# Antibody Fv variants against a LuxR family regulator

The target is a LuxR family transcriptional regulator from Actinomycetes, possibly a single domain of it.

Target sequence: MAAVAPGPLSALTPQQLRVARHVAEGLTNREVAAVLALSHRTVDHHLRNVFAALGIRSRVQLVHALIPLSPRPAEARR

Starting Fv, numbered sequentially along each chain: VH: QVQLVQSGAEVKKPGSSVKVSCKVSGGIFSSTAMNWVRQAPGQGLEWMGRILIIYGITNYAQKFQGRVTITADESTSTAYMELSSLRSEDTAVYYCARRHLTVIDSIWGQGTMVTVSS VL: DIQMTQSPSSLSASVGDRVTITCQASQDILFLVNWYQHKPGKAPNLLISDAAFLTTGVPSRFSGSGSGTHFTFTISSLQPEDIATYYCQHTYLLYSITFGQGTKLEIK

Structure prediction before any mutation:
């Protein structure tokens, strides 16, 4: 039985991982699009799929998902 | 052109603290993480930590946990790295660095020499 | 933390030689390795990102490859201006970035 938990980063396609990492470093979707030579719509699509694959709702949650060895701070649990 | 301009060289005594500044000019201050990297004489590059300014999230290398504090002041477009309880082995050039916003590249400050001597 | 081990620690080669530097990660880091060039008195310069992508303006004699735990950086034909120390850097973890110990390249 599969558990309902965020998948590992290896569940992302290479392009999804690149988008996720740039977003987690603070780039806007427009900036990510420029760096990766993608359209804004393509970046938005990838980011939505990243959120779905990781079971998260926000860019802040994405940053925390990229911290695999540390528990989240109590103030960040919301 | 985006530039990172750091504060000047400092000479410190063991046990004191140093706070190095890094001013962003010609670009958006909060856009990407600001990293701090140092190089002691004859040594390699050593990552100390970073701040994700837009999210207010900091991360520190385990070696510096408890001695380093990285902050940002958006009103002055300046990031800071403070290292406390200084020892002679903290003598190094300290750099701030971040990624470029529109191309795959990185942007580094000019470096700040910190000398710790008794 | 993820350890990055470079080999060799120093290297001497002639102009025109092919130079290869390797970097091994202590765990699988996918393709998330950068390569930096660092010359004395200057800030480090990013040459390659994500194992293989050249930074804008970097000459094509520089290349990188690898994935997982083993990564290779190559200068196809060494030039005099390539005297520097070269570092690999993982970018797999946002909260803990490490550099390899560096490879000092000299020209004989």
């Amino acid at each position: 039985m599969a558990a309902v938990a965020p998948g590992p980063l290896s569940a992302l396609t290479p392009q999804q991982l690149r988008v996720a990492r740039h977003v987690a470093e603070g780039l806007t979707n427009r900036e990510v699009a420029a760096v990766l030579a993608l359209s804004h719509r393509t970046v938005d699509h990838h980011l939505r799929n990243v959120f779905a694959a990781l079971g998260i709702r926000s860019r802040v949650q994405l940053v925390h998902a990229l911290i695999p060895l540390s528990p989240r701070p109590a103030e960040a649990r919301r | 052109q985006v530039q990172l301009v750091q504060s000047g060289a400092e000479v410190k005594k063991p046990g004191s603290s140093v706070k190095v500044s890094c001013k962003v000019s010609g670009g958006i201050f909060s856009s990407t993480a600001m990293n701090w990297v140092r190089q002691a004489p004859g040594q390699g590059l050593e990552w100390m930590g970073r701040i994700l300014i837009i999210y207010g999230i900091t991360n520190y290398a385990q070696k510096f946990q408890g001695r380093v504090t990285i902050t940002a002041d958006e009103s002055t477009s300046t990031a800071y790295m403070e290292l406390s309880s200084l020892r002679s082995e903290d003598t190094a050039v300290y750099y701030c660095a971040r990624r470029h916003l529109t191309v795959i590249d990185s942007i580094w400050g000019q470096g700040t020499m910190v000398t710790v001597s008794s | 933390d993820i350890q990055m081990t470079q080999s060799p620690s120093s290297l001497s080669a002639s102009v025109g030689d092919r130079v290869t530097i390797t970097c091994q990660a202590s765990q699988d880091i996918l393709f998330l390795v950068n390569w930096y060039q660092h010359k004395p008195g200057k800030a480090p310069n990013l040459l390659i990102s994500d194992a293989a992508f050249l930074t804008t303006g970097v000459p094509s004699r520089f290349s990188g490859s690898g994935s997982g735990t083993h990564f290779t950086f190559t200068i196809s034909s060494l030039q005099p201006e390539d005297i520097a120390t070269y570092y690999c850097q993982h970018t797999y973890l946002l909260y803990s970035i490490t550099f390899g110990q560096g490879t000092k390249l000299e020209i004989k």

All structures and binding outcomes here are predictions, with no experimental measurement behind them.

## VH L101Q and VL F53Y

VH L101Q with VL F53Y is predicted to be tolerated. In CDR-H3, glutamine keeps leucine's contact with target E31 and adds a hydrogen bond, while the CDR-L2 ring still lies against target R18. The bond may only repay the cost of displacing water. The starting design remains the reference.

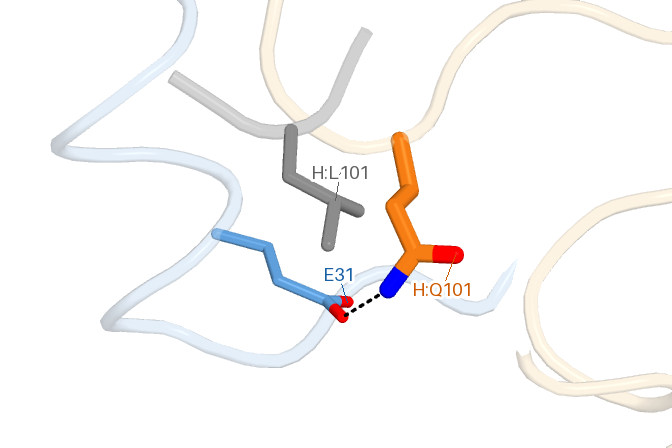
VH L101Q beside target E31, with the old side chain gray, the new one orange and the target blue. Here and below, any dashes link polar atoms that lie close in one sampled model; a bond that most other predictions lack is treated as absent in the text.

## VH Y55D and VL L32W/L94Y

The modelled interaction gets weaker with these mutations. In the reference, VH Y55 covers target V60 and V63, VL L32 meets target L17 and R21, and VL L94 touches target E25. The variant cannot be placed reliably, so charge beside the valines and crowding by larger rings are only possible causes.

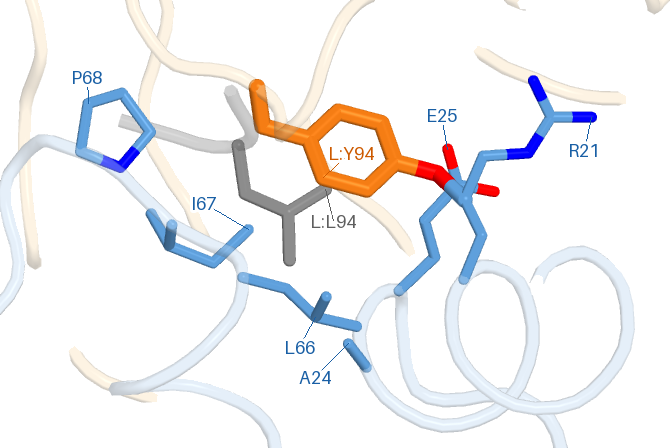
VL L94Y with target R21, A24, E25 and L66 to P68.

## VH L52I/Y55R and VL L32Y

This combination is predicted to be severely damaging. It alters VH L52, which rests on target E25 and V63, and again puts charge at VH 55 and a ring at VL 32. That repetition casts suspicion on the latter positions, but there is no dependable pose to confirm it.

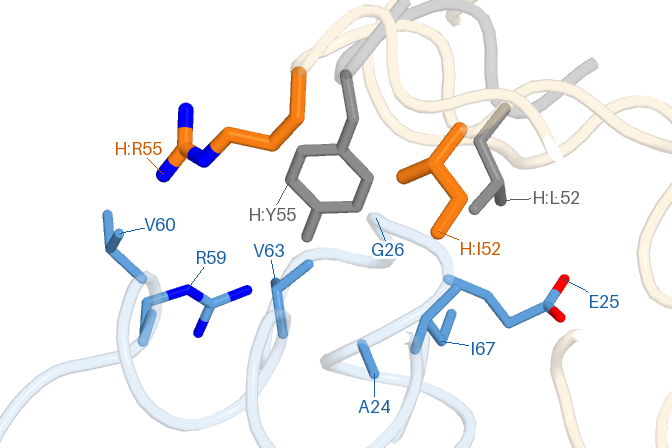
VH L52I/Y55R near target E25, R59, V60 and V63.

## VH S31R and VL Y95N

With VH S31R and VL Y95N, the modelled interaction gets stronger, and both enter the reference. The CDR-H1 serine only grazes the target, whereas arginine reaches target E31 to form a salt bridge. In CDR-L3, asparagine keeps tyrosine's contact with target I67 but not P68, and VH T32 leaves target L27. The charge pair is a plausible source of the gain, though neither mutation is tested alone.

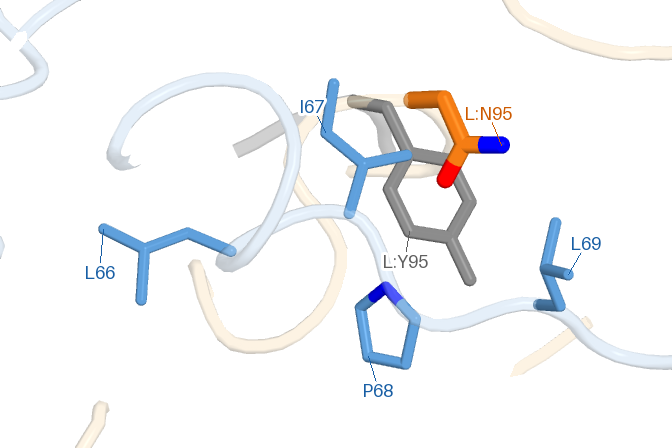
VL Y95N beside target L66 to L69.

## VH L101Y/T102F and VL T91G

These mutations leave predicted binding about the same and are not kept. VH Y101 adds target L27 to the E31 contact, while VH F102, like threonine, only skims the surface. VL G91 loses the side-chain hydrogen bond to target R21 but preserves the backbone one, suggesting that the hydroxyl is dispensable.

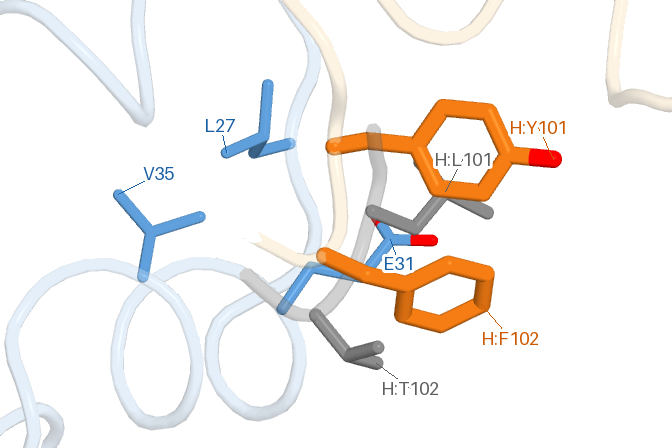
VH L101Y/T102F with target L27, E31 and V35.

## VL Y92L/I97Y

VL Y92L/I97Y, in CDR-L3, is predicted to be tolerated, and the reference stands. VL 92 trades packing against target L9 for a backbone hydrogen bond to target R21. VL 97, previously without a stable contact, now hydrogen bonds to target E25. Neighboring loop residues gain packing too, so added contacts alone do not ensure a benefit.

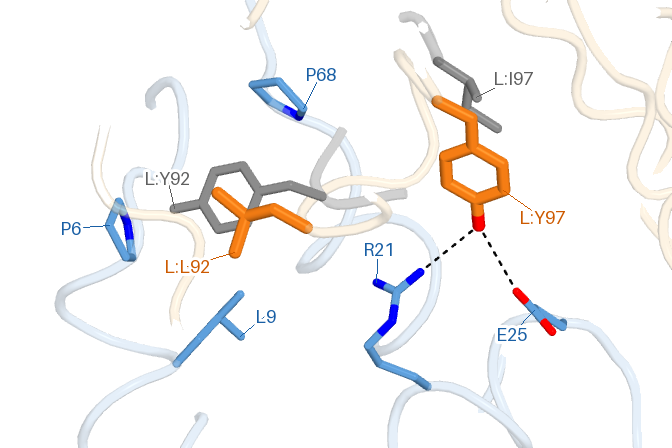
VL Y92L/I97Y with target L9, R21 and E25.

## VH I104L and VL T91V

The modelled interaction holds steady with this pair, which is not adopted. Either isomer at VH 104 touches target V35. Valine at VL 91 packs against target R21 where threonine hydrogen bonds to it, so a nonpolar contact appears to serve about as well.

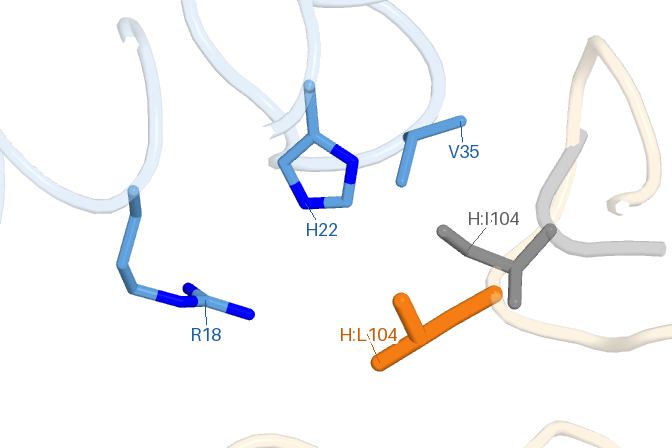
VH I104L near target R18, H22 and V35.

## VH L101T

On its own, VH L101T is predicted to be advantageous and joins the reference. Threonine retains the contact with target E31. Elsewhere, VH T32 settles against target E25, G26 and L27, while VH I57 leaves target V63. The shorter side chain may let CDR-H1 sit closer to this target loop.

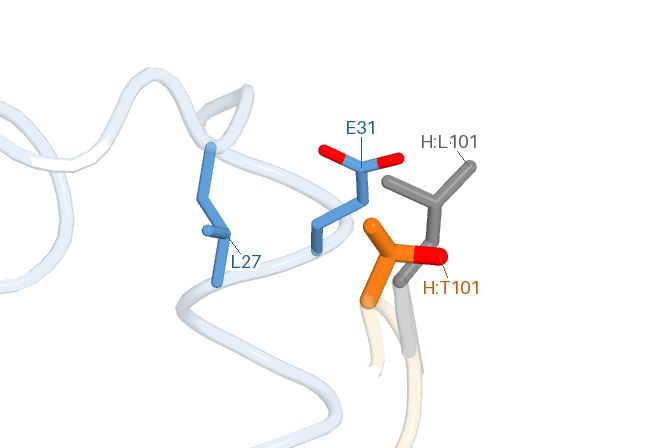
VH L101T beside target L27 and E31.

## VH A33N and VL F31D/D50W

Here the modelled interaction gets much weaker. Aspartate at VL 31 gives up the ring's packing against target P14, L17 and R18, and VL W50 contacts target H22 instead of R18. VH N33 hydrogen bonds to target E25, but alanine's backbone-to-backbone bond is gone, as is the VH T32 packing. Uncovering the nonpolar patch probably contributes, although the losses cannot be separated.

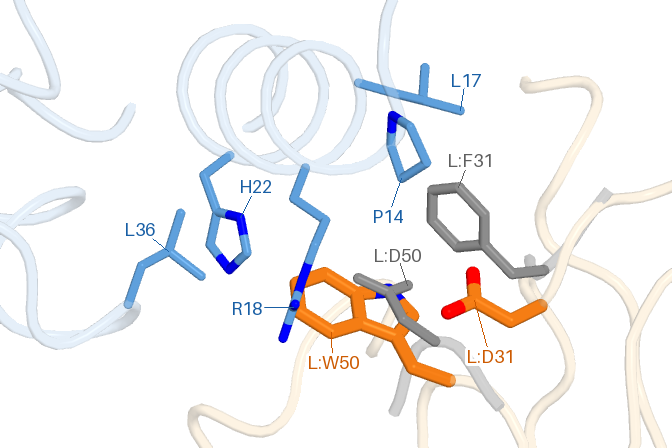
VL F31D/D50W with target P14, L17, R18 and H22.

## VH R99Y

VH R99Y alone is predicted to be highly damaging. The CDR-H3 arginine hydrogen bonds to target H22, whereas tyrosine merely brushes target E25. The pose shifts, and VH T32 loses target E25 to L27. A broad, rigid ring may not fit where the flexible arginine does.

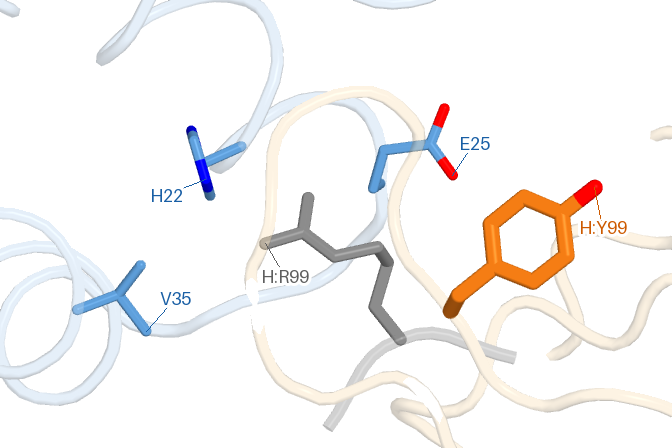
VH R99Y with target H22, E25 and V35.

## VH R99P/V103E

A much weaker modelled interaction follows VH R99P/V103E. Proline replaces the hydrogen bond to target H22 with packing against target E25, and glutamate, like valine, hardly reaches target V35. VH T32 again comes off the target loop. The lost bond, a reshaped CDR-H3 or the added charge could each be responsible.

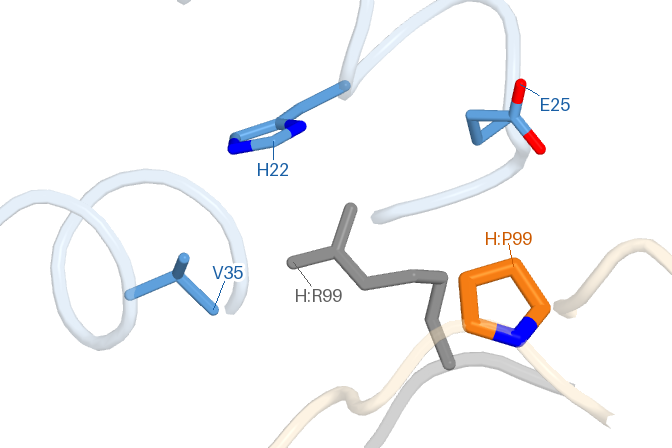
VH R99P near target H22, E25 and V35.

## VL D50T/N95Y

VL D50T/N95Y is predicted to be damaging. Threonine largely withdraws from target R18 and removes a negative charge beside it. The restored tyrosine touches target P68, whereas asparagine in the current reference touches I67 as well. VL F31 also loses target L17, and VH T32 loses target E25 and G26. The result fits a preference for VL D50, VL N95 or both.

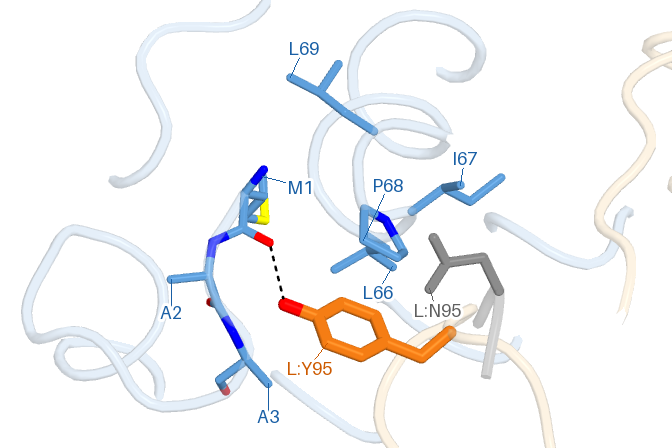
VL N95Y with target M1 to A3 and L66 to L69.

## VL F53Y/L93Y/L94I

Predicted binding is essentially unchanged by this set, and the reference stays. Each replacement keeps its target partners: R18 for VL 53, P68 for VL 93, and L66 and I67 for VL 94. These sites seem to accept some variation in shape, provided a packing surface remains.

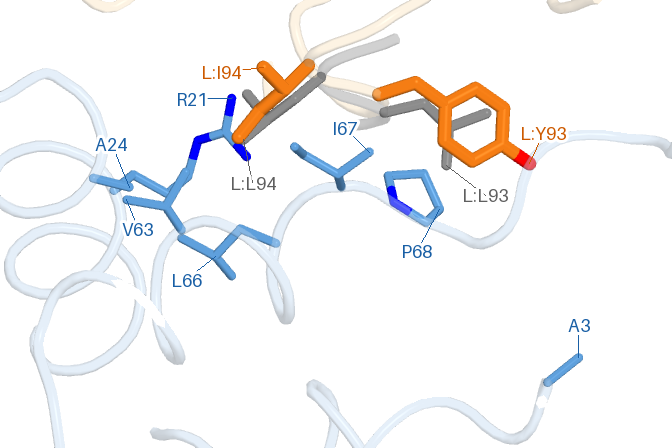
VL L93Y/L94I near target A24, V63 and L66 to P68.

## VH N59Q

The single mutation VH N59Q makes the modelled interaction weaker. The longer CDR-H2 amide packs against target I67, which asparagine scarcely reaches. VH Y55 gains contacts with target V23 and A24, but VH L52 loses target V63 and VH T32 loses target G26. The extra length may nudge neighboring residues out of a better arrangement.

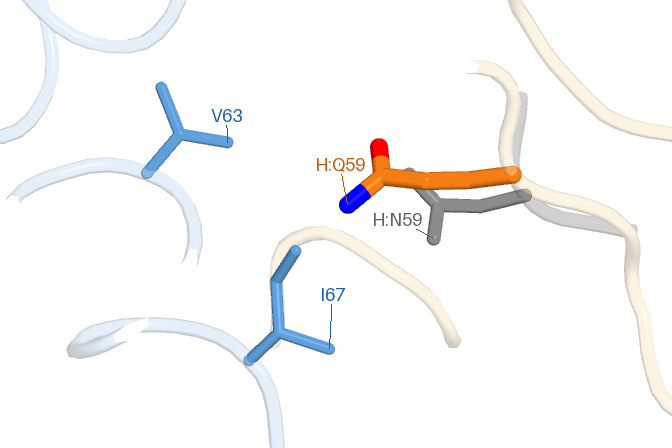
VH N59Q beside target V63 and I67.

## VH R99P/I104L and VL L30G

Together these mutations are predicted to be severely damaging. None of the sites keeps a stable contact: VH 99 loses target H22, VH 104 loses target V35, and VL 30 loses target L9. The VH T32 packing also disappears. Since VH I104L is tolerated in an earlier variant, the proline, the glycine or their combination is the likelier cause.

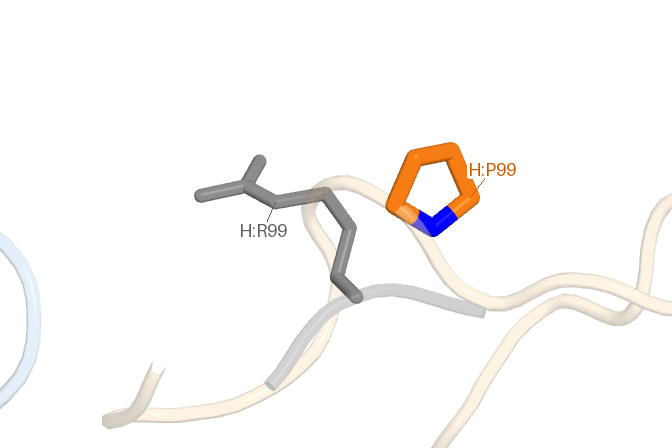
VH R99P, with the old binder overlaid on the new pose and no target residue near enough to draw.

## VH R99P and VL F31I/T91V

The modelled interaction gets much stronger with this set, which becomes the reference. VH P99 exchanges the bond to target H22 for packing against target E25. VL I31 keeps target P14, L17 and R18, and VL V91 packs against target R21 instead of hydrogen bonding.

Around them, VH T101 gains target L27, VL L30 gains target L17, and VL D50 forms a backbone hydrogen bond to target R18, while VH T32, VH L52 and VL L94 shed some packing. The smaller isoleucine may let VL seat better. Because proline also appears in damaging variants and valine in a neutral one, the benefit may depend on the combination.

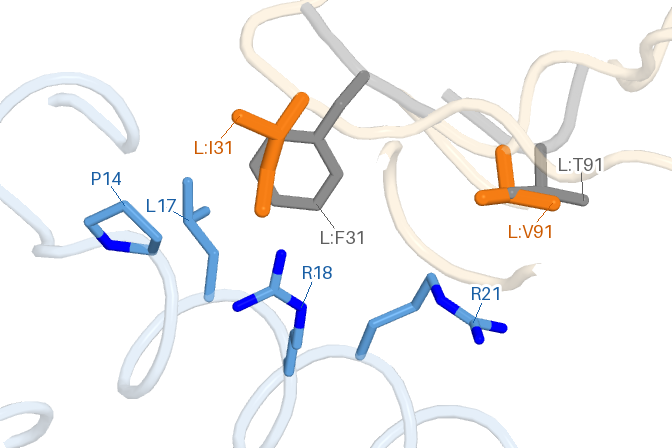
VL F31I/T91V with target P14, L17, R18 and R21.

## VH T101R and VL I31F

This pair is predicted to be strongly damaging and is not kept. Arginine swaps packing against target L27 for a salt bridge with target E25. Phenylalanine touches the same residues as isoleucine, but VL L30 loses target L17, and VL D50 trades its backbone bond to target R18 for a salt bridge. This reversal supports the idea that a smaller VL 31 aids seating, although the arginine could also account for the loss.

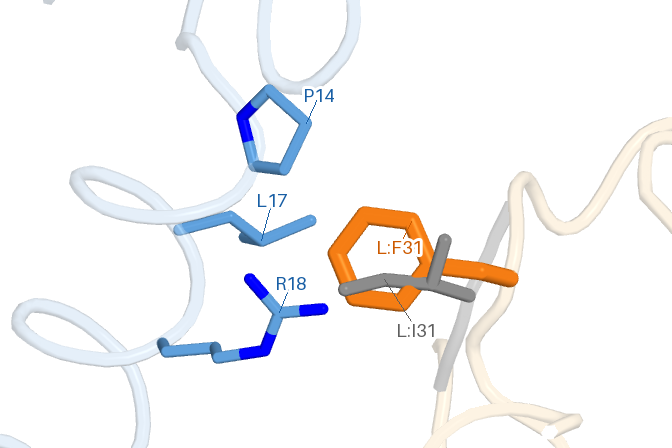
VL I31F against target P14, L17 and R18.

## VH S31R/R99P/L101T and VL F31I/T91V/Y95N

The best design overall carries these mutations. Its modelled interaction is much stronger than that of the starting Fv, and its interface is predicted with confidence.

Final sequences: VH: QVQLVQSGAEVKKPGSSVKVSCKVSGGIFSRTAMNWVRQAPGQGLEWMGRILIIYGITNYAQKFQGRVTITADESTSTAYMELSSLRSEDTAVYYCARPHTTVIDSIWGQGTMVTVSS VL: DIQMTQSPSSLSASVGDRVTITCQASQDILILVNWYQHKPGKAPNLLISDAAFLTTGVPSRFSGSGSGTHFTFTISSLQPEDIATYYCQHVYLLNSITFGQGTKLEIK

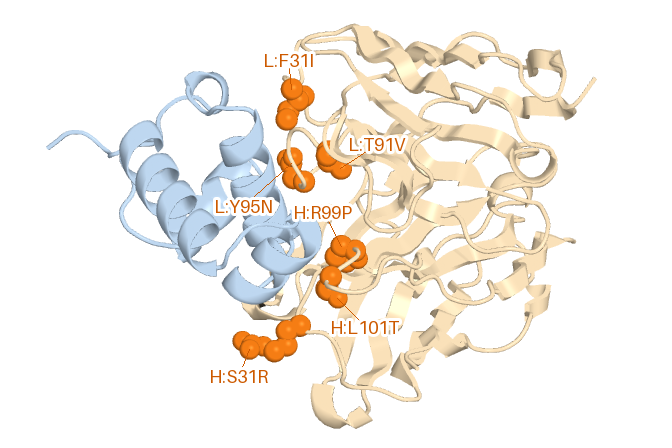
The whole final complex, with the target pale blue, the binder pale orange and side chains that differ from the start as orange spheres.

## What the predictions favor

Along the target helix bearing P14, L17, R18 and R21, the predictions favor aliphatic side chains at VL 30, 31, 32 and 91. An aromatic ring at VL 53 covers target R18, and VL D50 supplies the acid that pairs with target R21.

Target E25 and the following loop are held by the VH A33 backbone, a salt bridge from VH R50, and compact residues at VH 32, 99 and 101. Threonine at VH 101 is the only gain isolated by a single mutation. Proline at VH 99 is favored only alongside VL I31 and V91; otherwise, variants retaining arginine fare better. VH R31 and VL N95 are favored as a pair, though the arginine's salt bridge comes and goes.

The nonpolar stretch from target V60 to P68 suits VH Y55 and hydrophobic packing from VL 93 and 94.

The predictions argue directly against VH R99Y and VH N59Q. Evidence from combined mutations also cautions against charge at VH 55 or VL 31, large rings at VL 32, glycine at VL 30, arginine at VH 101 and replacing VL D50. New salt bridges appear in several designs with weaker predicted binding, so preserving the fit of CDR-H1 and CDR-L1 looks more useful than adding an isolated contact.